Scientist: What surface does the binder cover on the target, the plasmid mobilization relaxosome protein MobC from Bacteroidota?

Colleague: A mostly helical face, where leucines, methionines and aromatic side chains are flanked by acidic residues. The structures and outcomes here all come from computation, not from experiment.

Scientist: The target sequence is MTRPVKDETEKQNTVLPPIRCTVYEKAQISQKAEQSGMTLSEYVRQMALKGKIVIKQSLVEFTYFDQLRKIGVNINQQTRQLNATGIVPEQLPRLWEKLEELMDKMLESK

The starting minibinder is DEDEEEEEEEEEEYILLELAEILMIRLVRLMAASTSDPATQKRLQEFAEAFENLEPSEESLRKFKEQMKRIRSQ

A model of the two together, with the target as the first chain:
């Protein structure tokens, strides 16, 4: 038996299709929605619209990218100062220490 | 397919190692340009050149770190 023609649904707001999940998944999602003060449907909608799939390892790697980016900006600033003034930057040992510390964390996080 | 997620993590890690290598080489060259001691300057320039020819890996980063400790301790 096929589903009825969708004339009635054309008169109503759009809905998402049903989402199948395990009993455990439903309990976990329901608990998170309750802790957030939201209905289950509102919680799922907000996570789908605004959430990112964030894996714990990927978040750590994003943090390393951000720290490397900041070090790179600082290196560029010190290079421009040296080229423009001829004055040796006083912060080079500190920049090296920051980069070395970051490398230690990247290599030892395994 | 859970195995495909681990392959993506390996690509992201390789990119991180490559970026770290580029920054390390840039910093070593800036240090060489900033030193007035000709022997130290030459050692730093040779180190940067040798390291630039290595592919990014955990082993090459550890080797870089060990060699820089020796140069800085002198």
């Amino acid at each position: 038996m096929t589903r009825p023609v969708k004339d009635e649904t054309e008169k109503q707001n759009t809905v998402l299709p049903p989402i199948r999940c395990t009993v455990y998944e439903k309990a976990q999602i329901s608990q998170k929605a309750e802790q957030s003060g939201m209905t289950l449907s509102e919680y799922v909608r907000q996570m789908a619209l605004k959430g990112k799939i964030v894996i714990k390892q990927s978040l750590v790697e994003f943090t390393y990218f951000d720290q490397l980016r900041k070090i790179g900006v600082n290196i560029n600033q010190q290079t421009r100062q040296l080229n423009a003034t001829g004055i040796v930057p006083e912060q080079l040992p500190r920049l090296w220490e920051k980069l070395e510390e970051l490398m230690d964390k990247m290599l030892e996080s395994k | 397919d859970e195995d495909e997620e681990e392959e993506e993590e390996e690509e992201e890690e390789y990119i991180l190692l490559e970026l770290a290598e580029i920054l390390m080489i840039r910093l070593v060259r800036l240090m060489a340009a900033s030193t007035s001691d000709p022997a130290t300057q030459k050692r730093l320039q040779e180190f940067a050149e040798a390291f630039e020819n290595l592919e990014p890996s955990e082993e090459s980063l550890r080797k870089f770190k060990e060699q820089m400790k020796r140069i800085r301790s002198q």

Every replacement is in the binder, and each design is compared with the running best. What do R26Q, R62I and K69R do? R26 hydrogen-bonds to target N76, R62 lies against target L107, and K69 grazes target E100.

Colleague: The design scores above the start and becomes the running best. Q26 gives up the hydrogen bond, I62 keeps the L107 contact, and R69 forms a salt bridge with E100. That charge pair may help, but no replacement is tested alone.

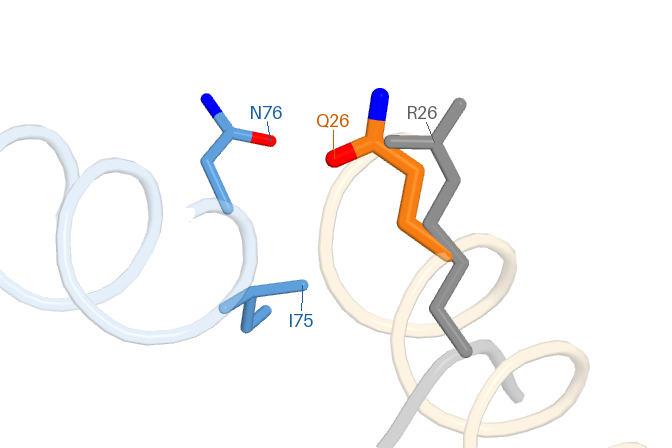
R26Q near target I75 and N76, with the old side chain gray, the new one orange and target residues blue. The close-ups each come from a single predicted structure, whose polar contacts are dashed; the text goes by what most predictions agree on, which may be fewer bonds.

Scientist: What about E12H and E13L? In helix 1, E12 sits near the like charge of target E61, and E13 pairs with target K110.

Colleague: The score is about level, so neither is kept. H12 hydrogen-bonds to E61, and L13 rests on target M106, S109 and K110. Relieving the repulsion may offset losing the salt bridge.

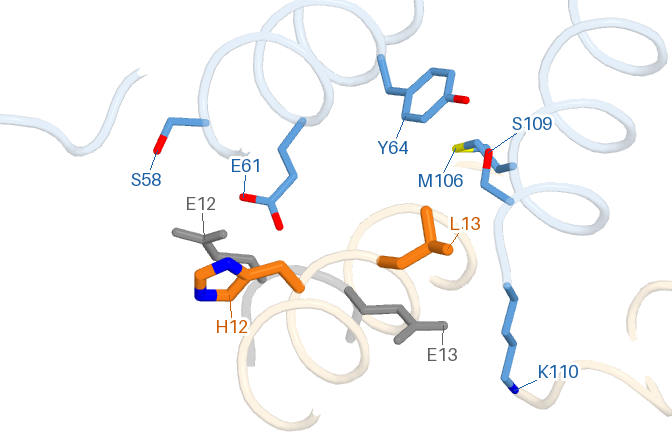
E12H and E13L with target E61, M106, S109 and K110.

Scientist: And I15R with F64M? I15 touches target F65, while F64, in helix 3, touches target W96.

Colleague: They are expected to enhance affinity, and both carry forward. R15 still lies on F65, and M64 has no steady target contact. Binder M31 and I71 now meet W96, so repacking there may contribute.

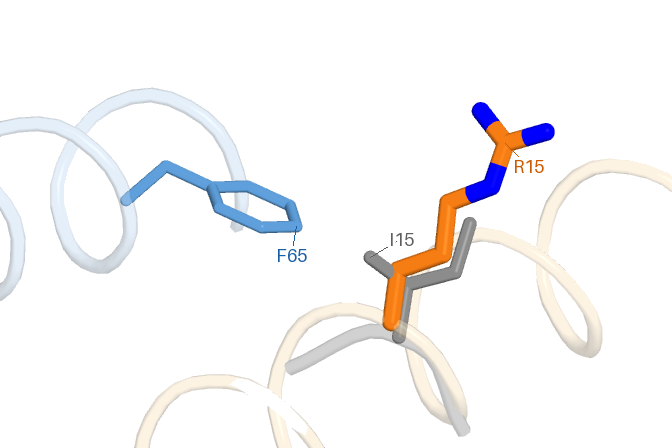
I15R beside target F65.

Scientist: L19 rests on target F65 and L68. What does L19G do?

Colleague: It scores above the running best and takes its place. G19 hardly reaches L68, but binder L23 gains contacts with target G72, I75 and L99. Removing bulk perhaps lets helix 1 settle more favorably.

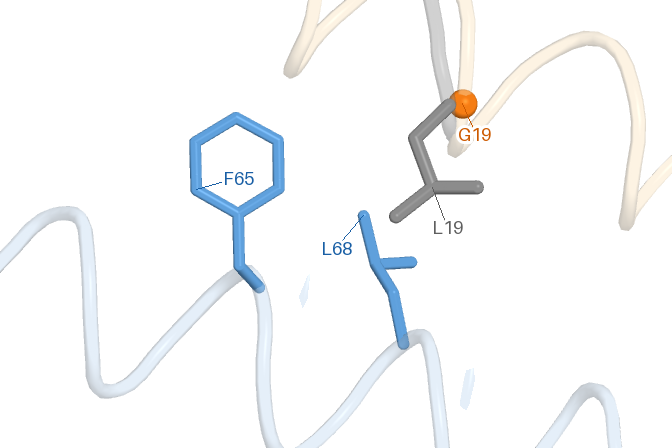
L19G with target F65 and L68.

Scientist: Then L23D, where the leucine sits among target L68, G72, I75 and L99?

Colleague: That scores far below the running best. No reliable bound arrangement emerges, probably because a carboxylate would be buried in a nonpolar patch without a partner.

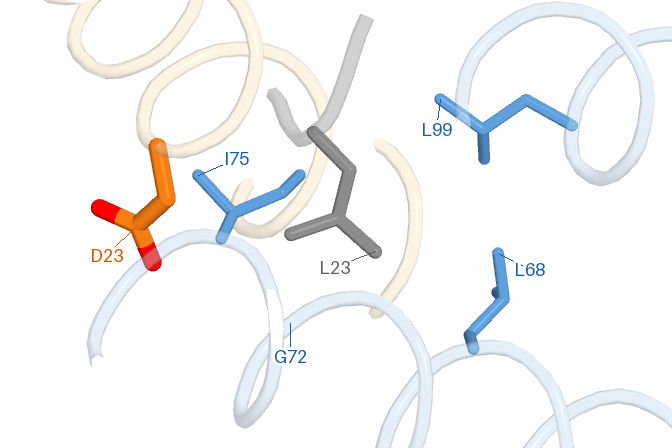
L23D laid onto the earlier design's pose, with target L68, G72, I75 and L99.

Scientist: How do E13D, L16K and A20Y fare? E13 pairs with target K110, L16 lies on target Y64, F65 and M106, and A20 brushes target L68.

Colleague: They are expected to reduce affinity sharply. The binder's placement becomes uncertain. Lysine could bring charge into a greasy patch and tyrosine could crowd it, but the effects can't be separated.

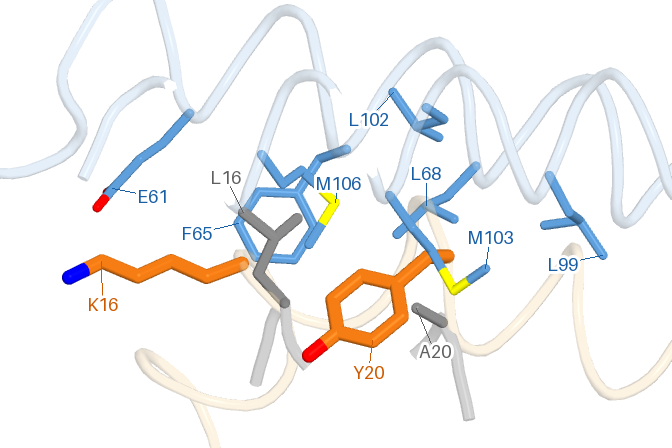
L16K and A20Y laid onto the earlier design's pose, near target F65, L68, M103 and M106.

Scientist: What of D3E, E13Q and R72M? Loop residue D3 has no lasting target contact, while E13 and R72 form salt bridges with target K110 and E97, respectively.

Colleague: Predicted affinity is essentially unchanged, and the running best stands. E3 stays free, Q13 skims target E61, and M72 touches target P93. Both bridges seem dispensable, perhaps because water competes for exposed charges.

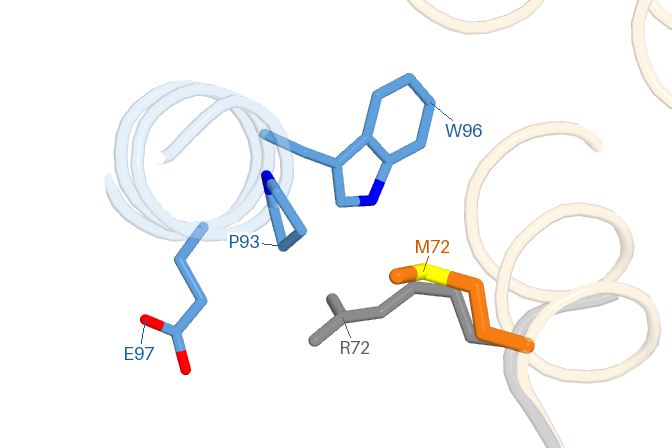
R72M near target P93, W96 and E97.

Scientist: Consider E12L and L30F. E12 is still near target E61, and L30 fits against target Q78, T79 and L92.

Colleague: This design falls far below the running best in score. Yet L12 reaches target S58, F62 and F65, and F30 adds target L82 and P89. The contacts don't explain the drop, though the ring might fit poorly.

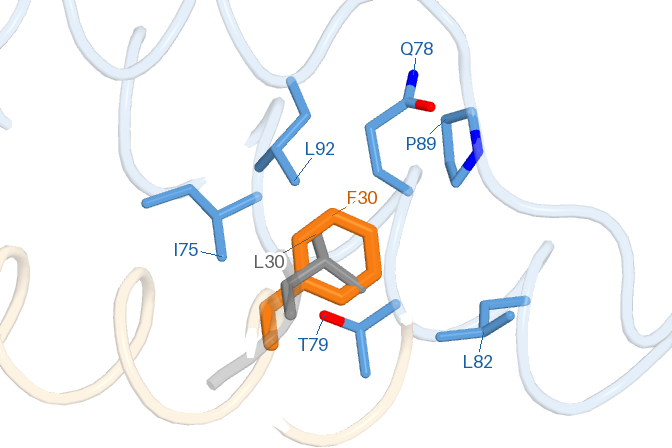
L30F with target Q78, T79, L82, P89 and L92.

Scientist: And E12A, L23I, L30V and A33V? E12, L23 and L30 sit as before, and A33 only grazes target L82.

Colleague: A large reduction in affinity is expected. I23 loses target G72 and I75, V30 keeps only target L92, and A12 and V33 make glancing contacts. Side chains that branch close to the backbone may lack leucine's reach here, though neither is isolated.

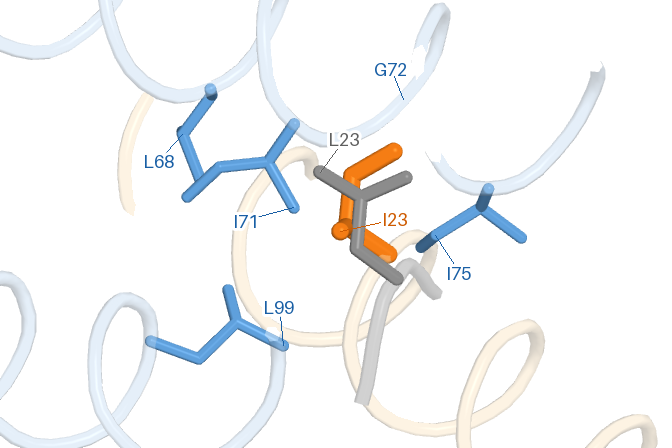
L23I with target L68, G72, I75 and L99.

Scientist: Take M24A, M31F, E58A and R72M. M24 touches target W96, L99 and M103, and M31 touches target L92. E58 lies on target L107 and pairs with K110, while R72 pairs with target E97.

Colleague: The score barely moves, so none is adopted. A24 keeps only W96, both salt bridges go, and F31 spans target L92, P93 and W96. The losses may be cheap, or the ring may compensate.

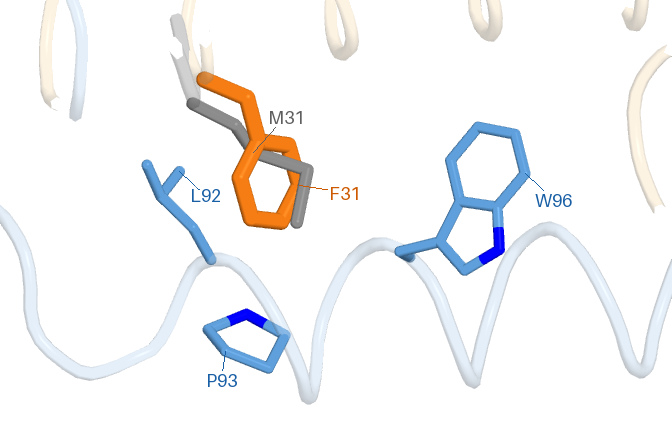
M31F with target L92, P93 and W96.

Scientist: What if L23D accompanies E58A, changing the leucine by target L68 and I75 and the glutamate paired with target K110?

Colleague: The pair is expected to reduce affinity greatly. There is no dependable model of the complex, as with L23D alone, so the aspartate probably suffices to explain it.

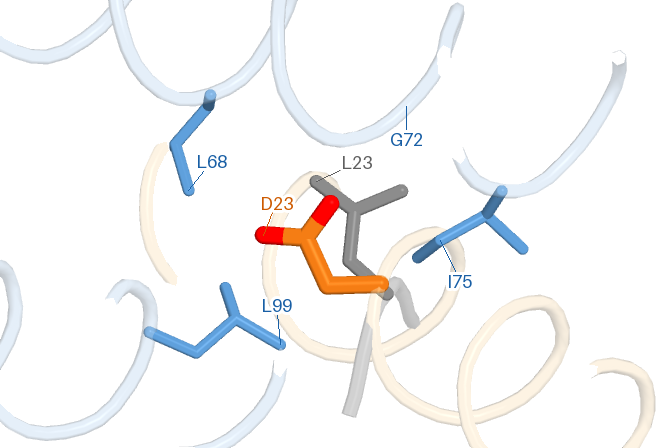
L23D laid onto the earlier design's pose, among target L68, G72, I75 and L99.

Scientist: How about M31V, at the methionine touching target L92?

Colleague: It scores far below the running best. V31 meets target W96 instead of L92, and binder M24 loses W96. Methionine and phenylalanine both reach L92, so valine may be too short.

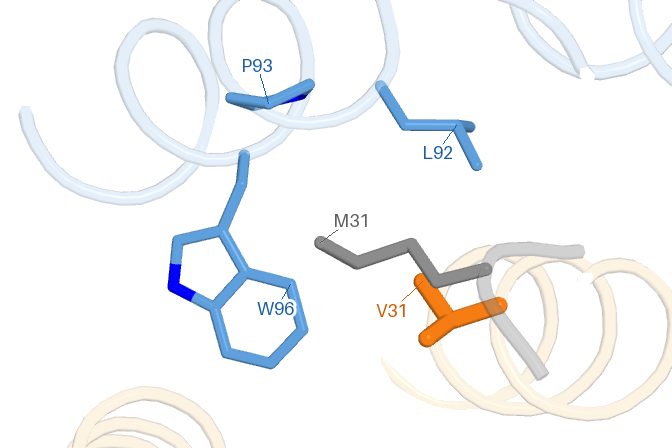
M31V near target L92, P93 and W96.

Scientist: And E58A by itself, at the contact with target L107 and K110?

Colleague: No real change in affinity is predicted, and the running best stays. A58 just brushes L107, suggesting that the salt bridge with the target's terminal lysine adds little.

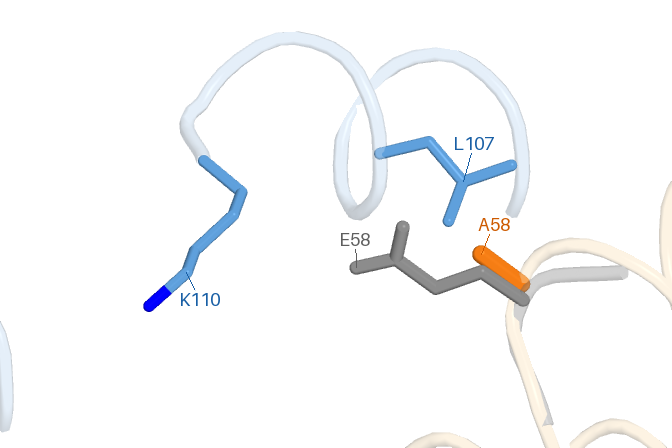
E58A with target L107 and K110.

Scientist: What about E8G, E12T, M24A and E58A? E8 has no steady target contact, E12 neighbors target E61, M24 covers target W96, L99 and M103, and E58 pairs with target K110.

Colleague: Together they score above the running best, and all carry forward. G8 stays clear, T12 rests on target E61 and F65, A24 retains W96, and binder A20 gains target M106. Less repulsion and closer seating may help, but I can't credit one replacement.

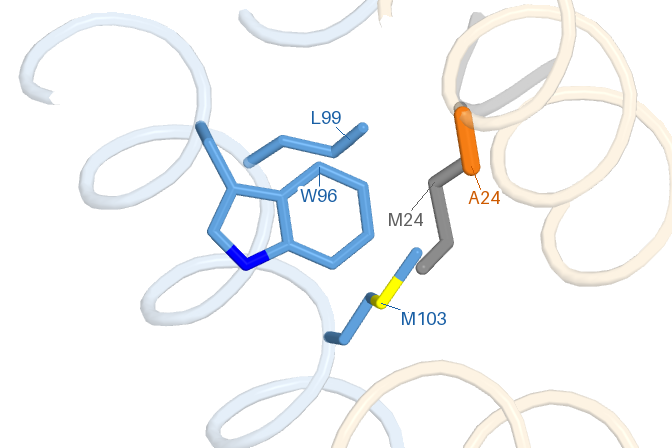
M24A with target W96, L99 and M103.

Scientist: Suppose we take A20V, S34I and R72Y. A20 touches target M103 and M106, S34 skims target L82, V88, P89 and L92, and R72 pairs with target E97.

Colleague: They are expected to reduce affinity. V20 adds target L68 and L99, I34 presses on the residues serine skimmed, and Y72 loses steady contact. The added bulk might hinder seating, but the contacts leave the cause open.

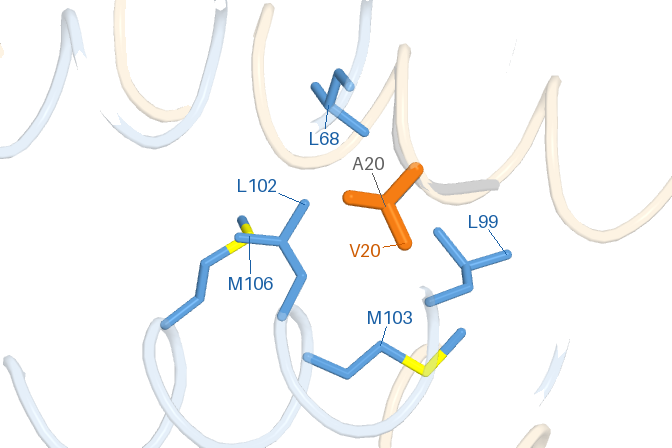
A20V with target L68, L99, M103 and M106.

Scientist: Q45, in helix 2, makes no lasting target contact. What does Q45I do?

Colleague: It scores about the same and isn't kept. I45 also stays clear of the target, which probably explains the indifference.

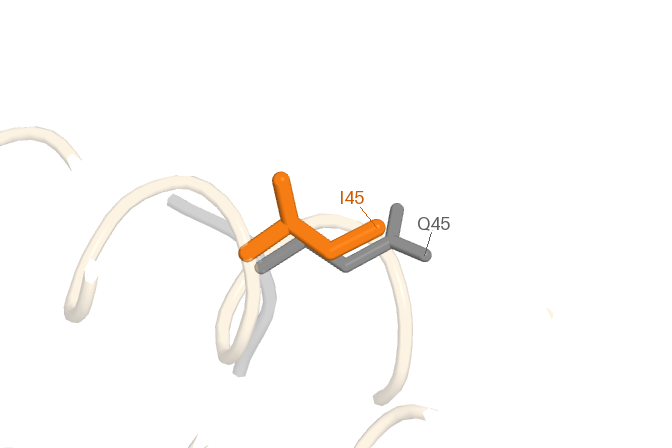
Q45I, with no target residue close enough to be drawn.

Scientist: And T12I, L23F, M31F and R72M? T12 touches target E61 and F65, and L23 touches target L68, I71, G72 and I75. M31 meets target L92, and R72 pairs with target E97.

Colleague: The result scores below the running best. I12 keeps its partners, F23 loses I71, F31 adds target P93 and W96, and M72 comes free. M31F and R72M appeared together in a level design, so suspicion leans toward the other replacements.

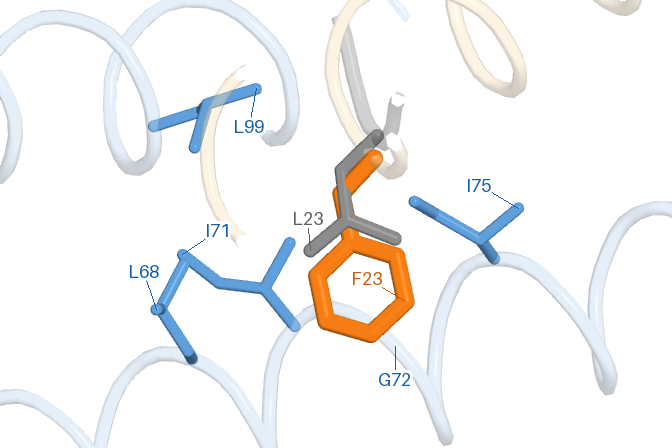
L23F with target L68, I71, G72 and I75.

Scientist: What happens with L17D and L23D? L17 grazes target M106, and L23 occupies that same patch around target I75.

Colleague: Expected affinity is much reduced. The binder again has no trustworthy placement. L23D does that alone, so little can be learned about L17D.

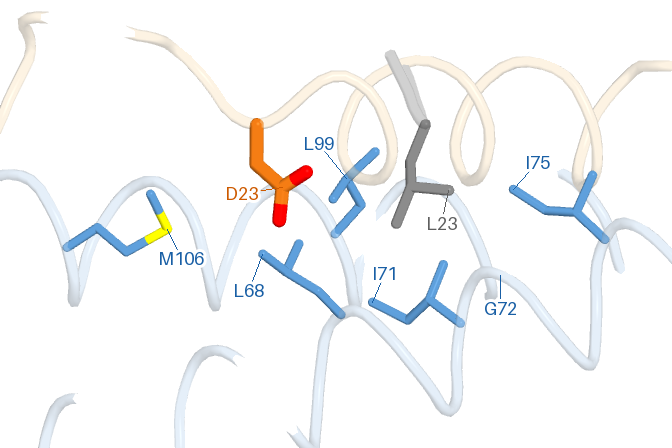
L23D laid onto the earlier design's pose, near target L68, I71, G72 and I75.

Scientist: And A20I with K65Y? A20 lies on target M103 and M106, while K65 touches target E100 and pairs with target D104.

Colleague: That design scores far below the running best. I20 adds target L68 and L102, and Y65 hydrogen-bonds to D104 and spreads onto target M103 and L107. Meanwhile binder A24 loses target W96, and binder L30 loses target Q78. Crowding or the lost charge pair could be responsible.

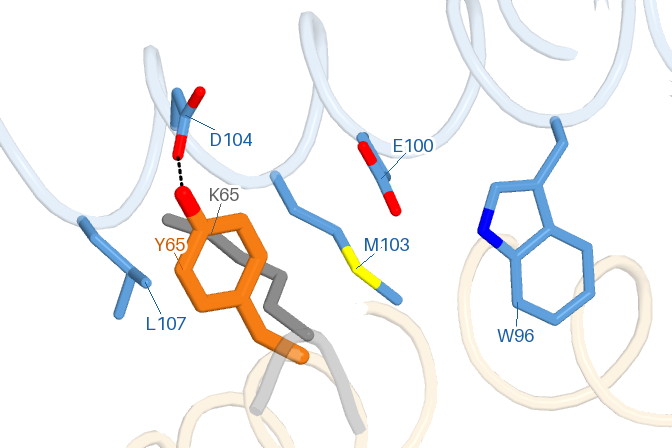
K65Y with target E100, M103, D104 and L107.

Scientist: Which design is best overall?

Colleague: The one combining E8G, E12T, I15R, L19G, M24A, R26Q, E58A, R62I, F64M and K69R. It scores far above the start, with a confidently predicted interface. Its sequence is DEDEEEEGEEETEYRLLEGAEILAIQLVRLMAASTSDPATQKRLQEFAEAFENLEPSAESLIKMKEQMRRIRSQ

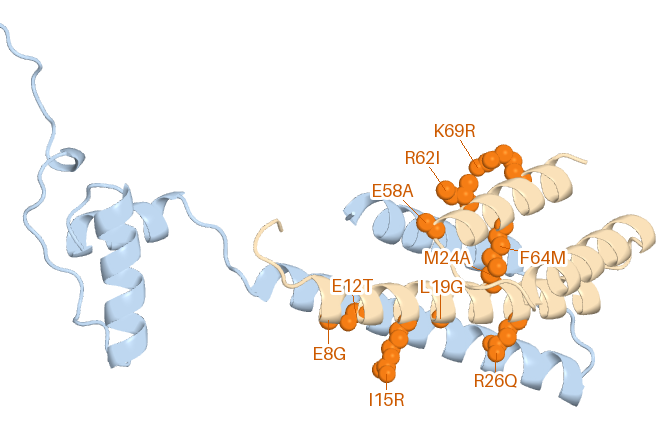
The final complex, with the target pale blue, the binder pale orange and side chains that differ from the start as orange spheres.

Scientist: So what does this target want from a binder?

Colleague: The predictions favor a well-fitted nonpolar stripe along helix 1. Binder L23 sits against target L68, I71, G72 and I75, supported by binder L16, L27 and L30. Binder position 31 seems to need a side chain long enough to reach target L92, while target W96 is covered by binder A24, L27, F47 and M68.

Glycine is favored at binder position 19, and the best design has alanine at 20 and 24 and an uncharged threonine at 12. On helix 3, binder K65, R69 and R72 face target D104, E100 and E97, though the last pairing looks optional.

The predictions argue most clearly against aspartate at binder position 23 and valine at 31. Designs that enlarge binder A20 or replace L30 also score lower, though always with other replacements present. Extra contacts alone are no assurance of higher predicted affinity.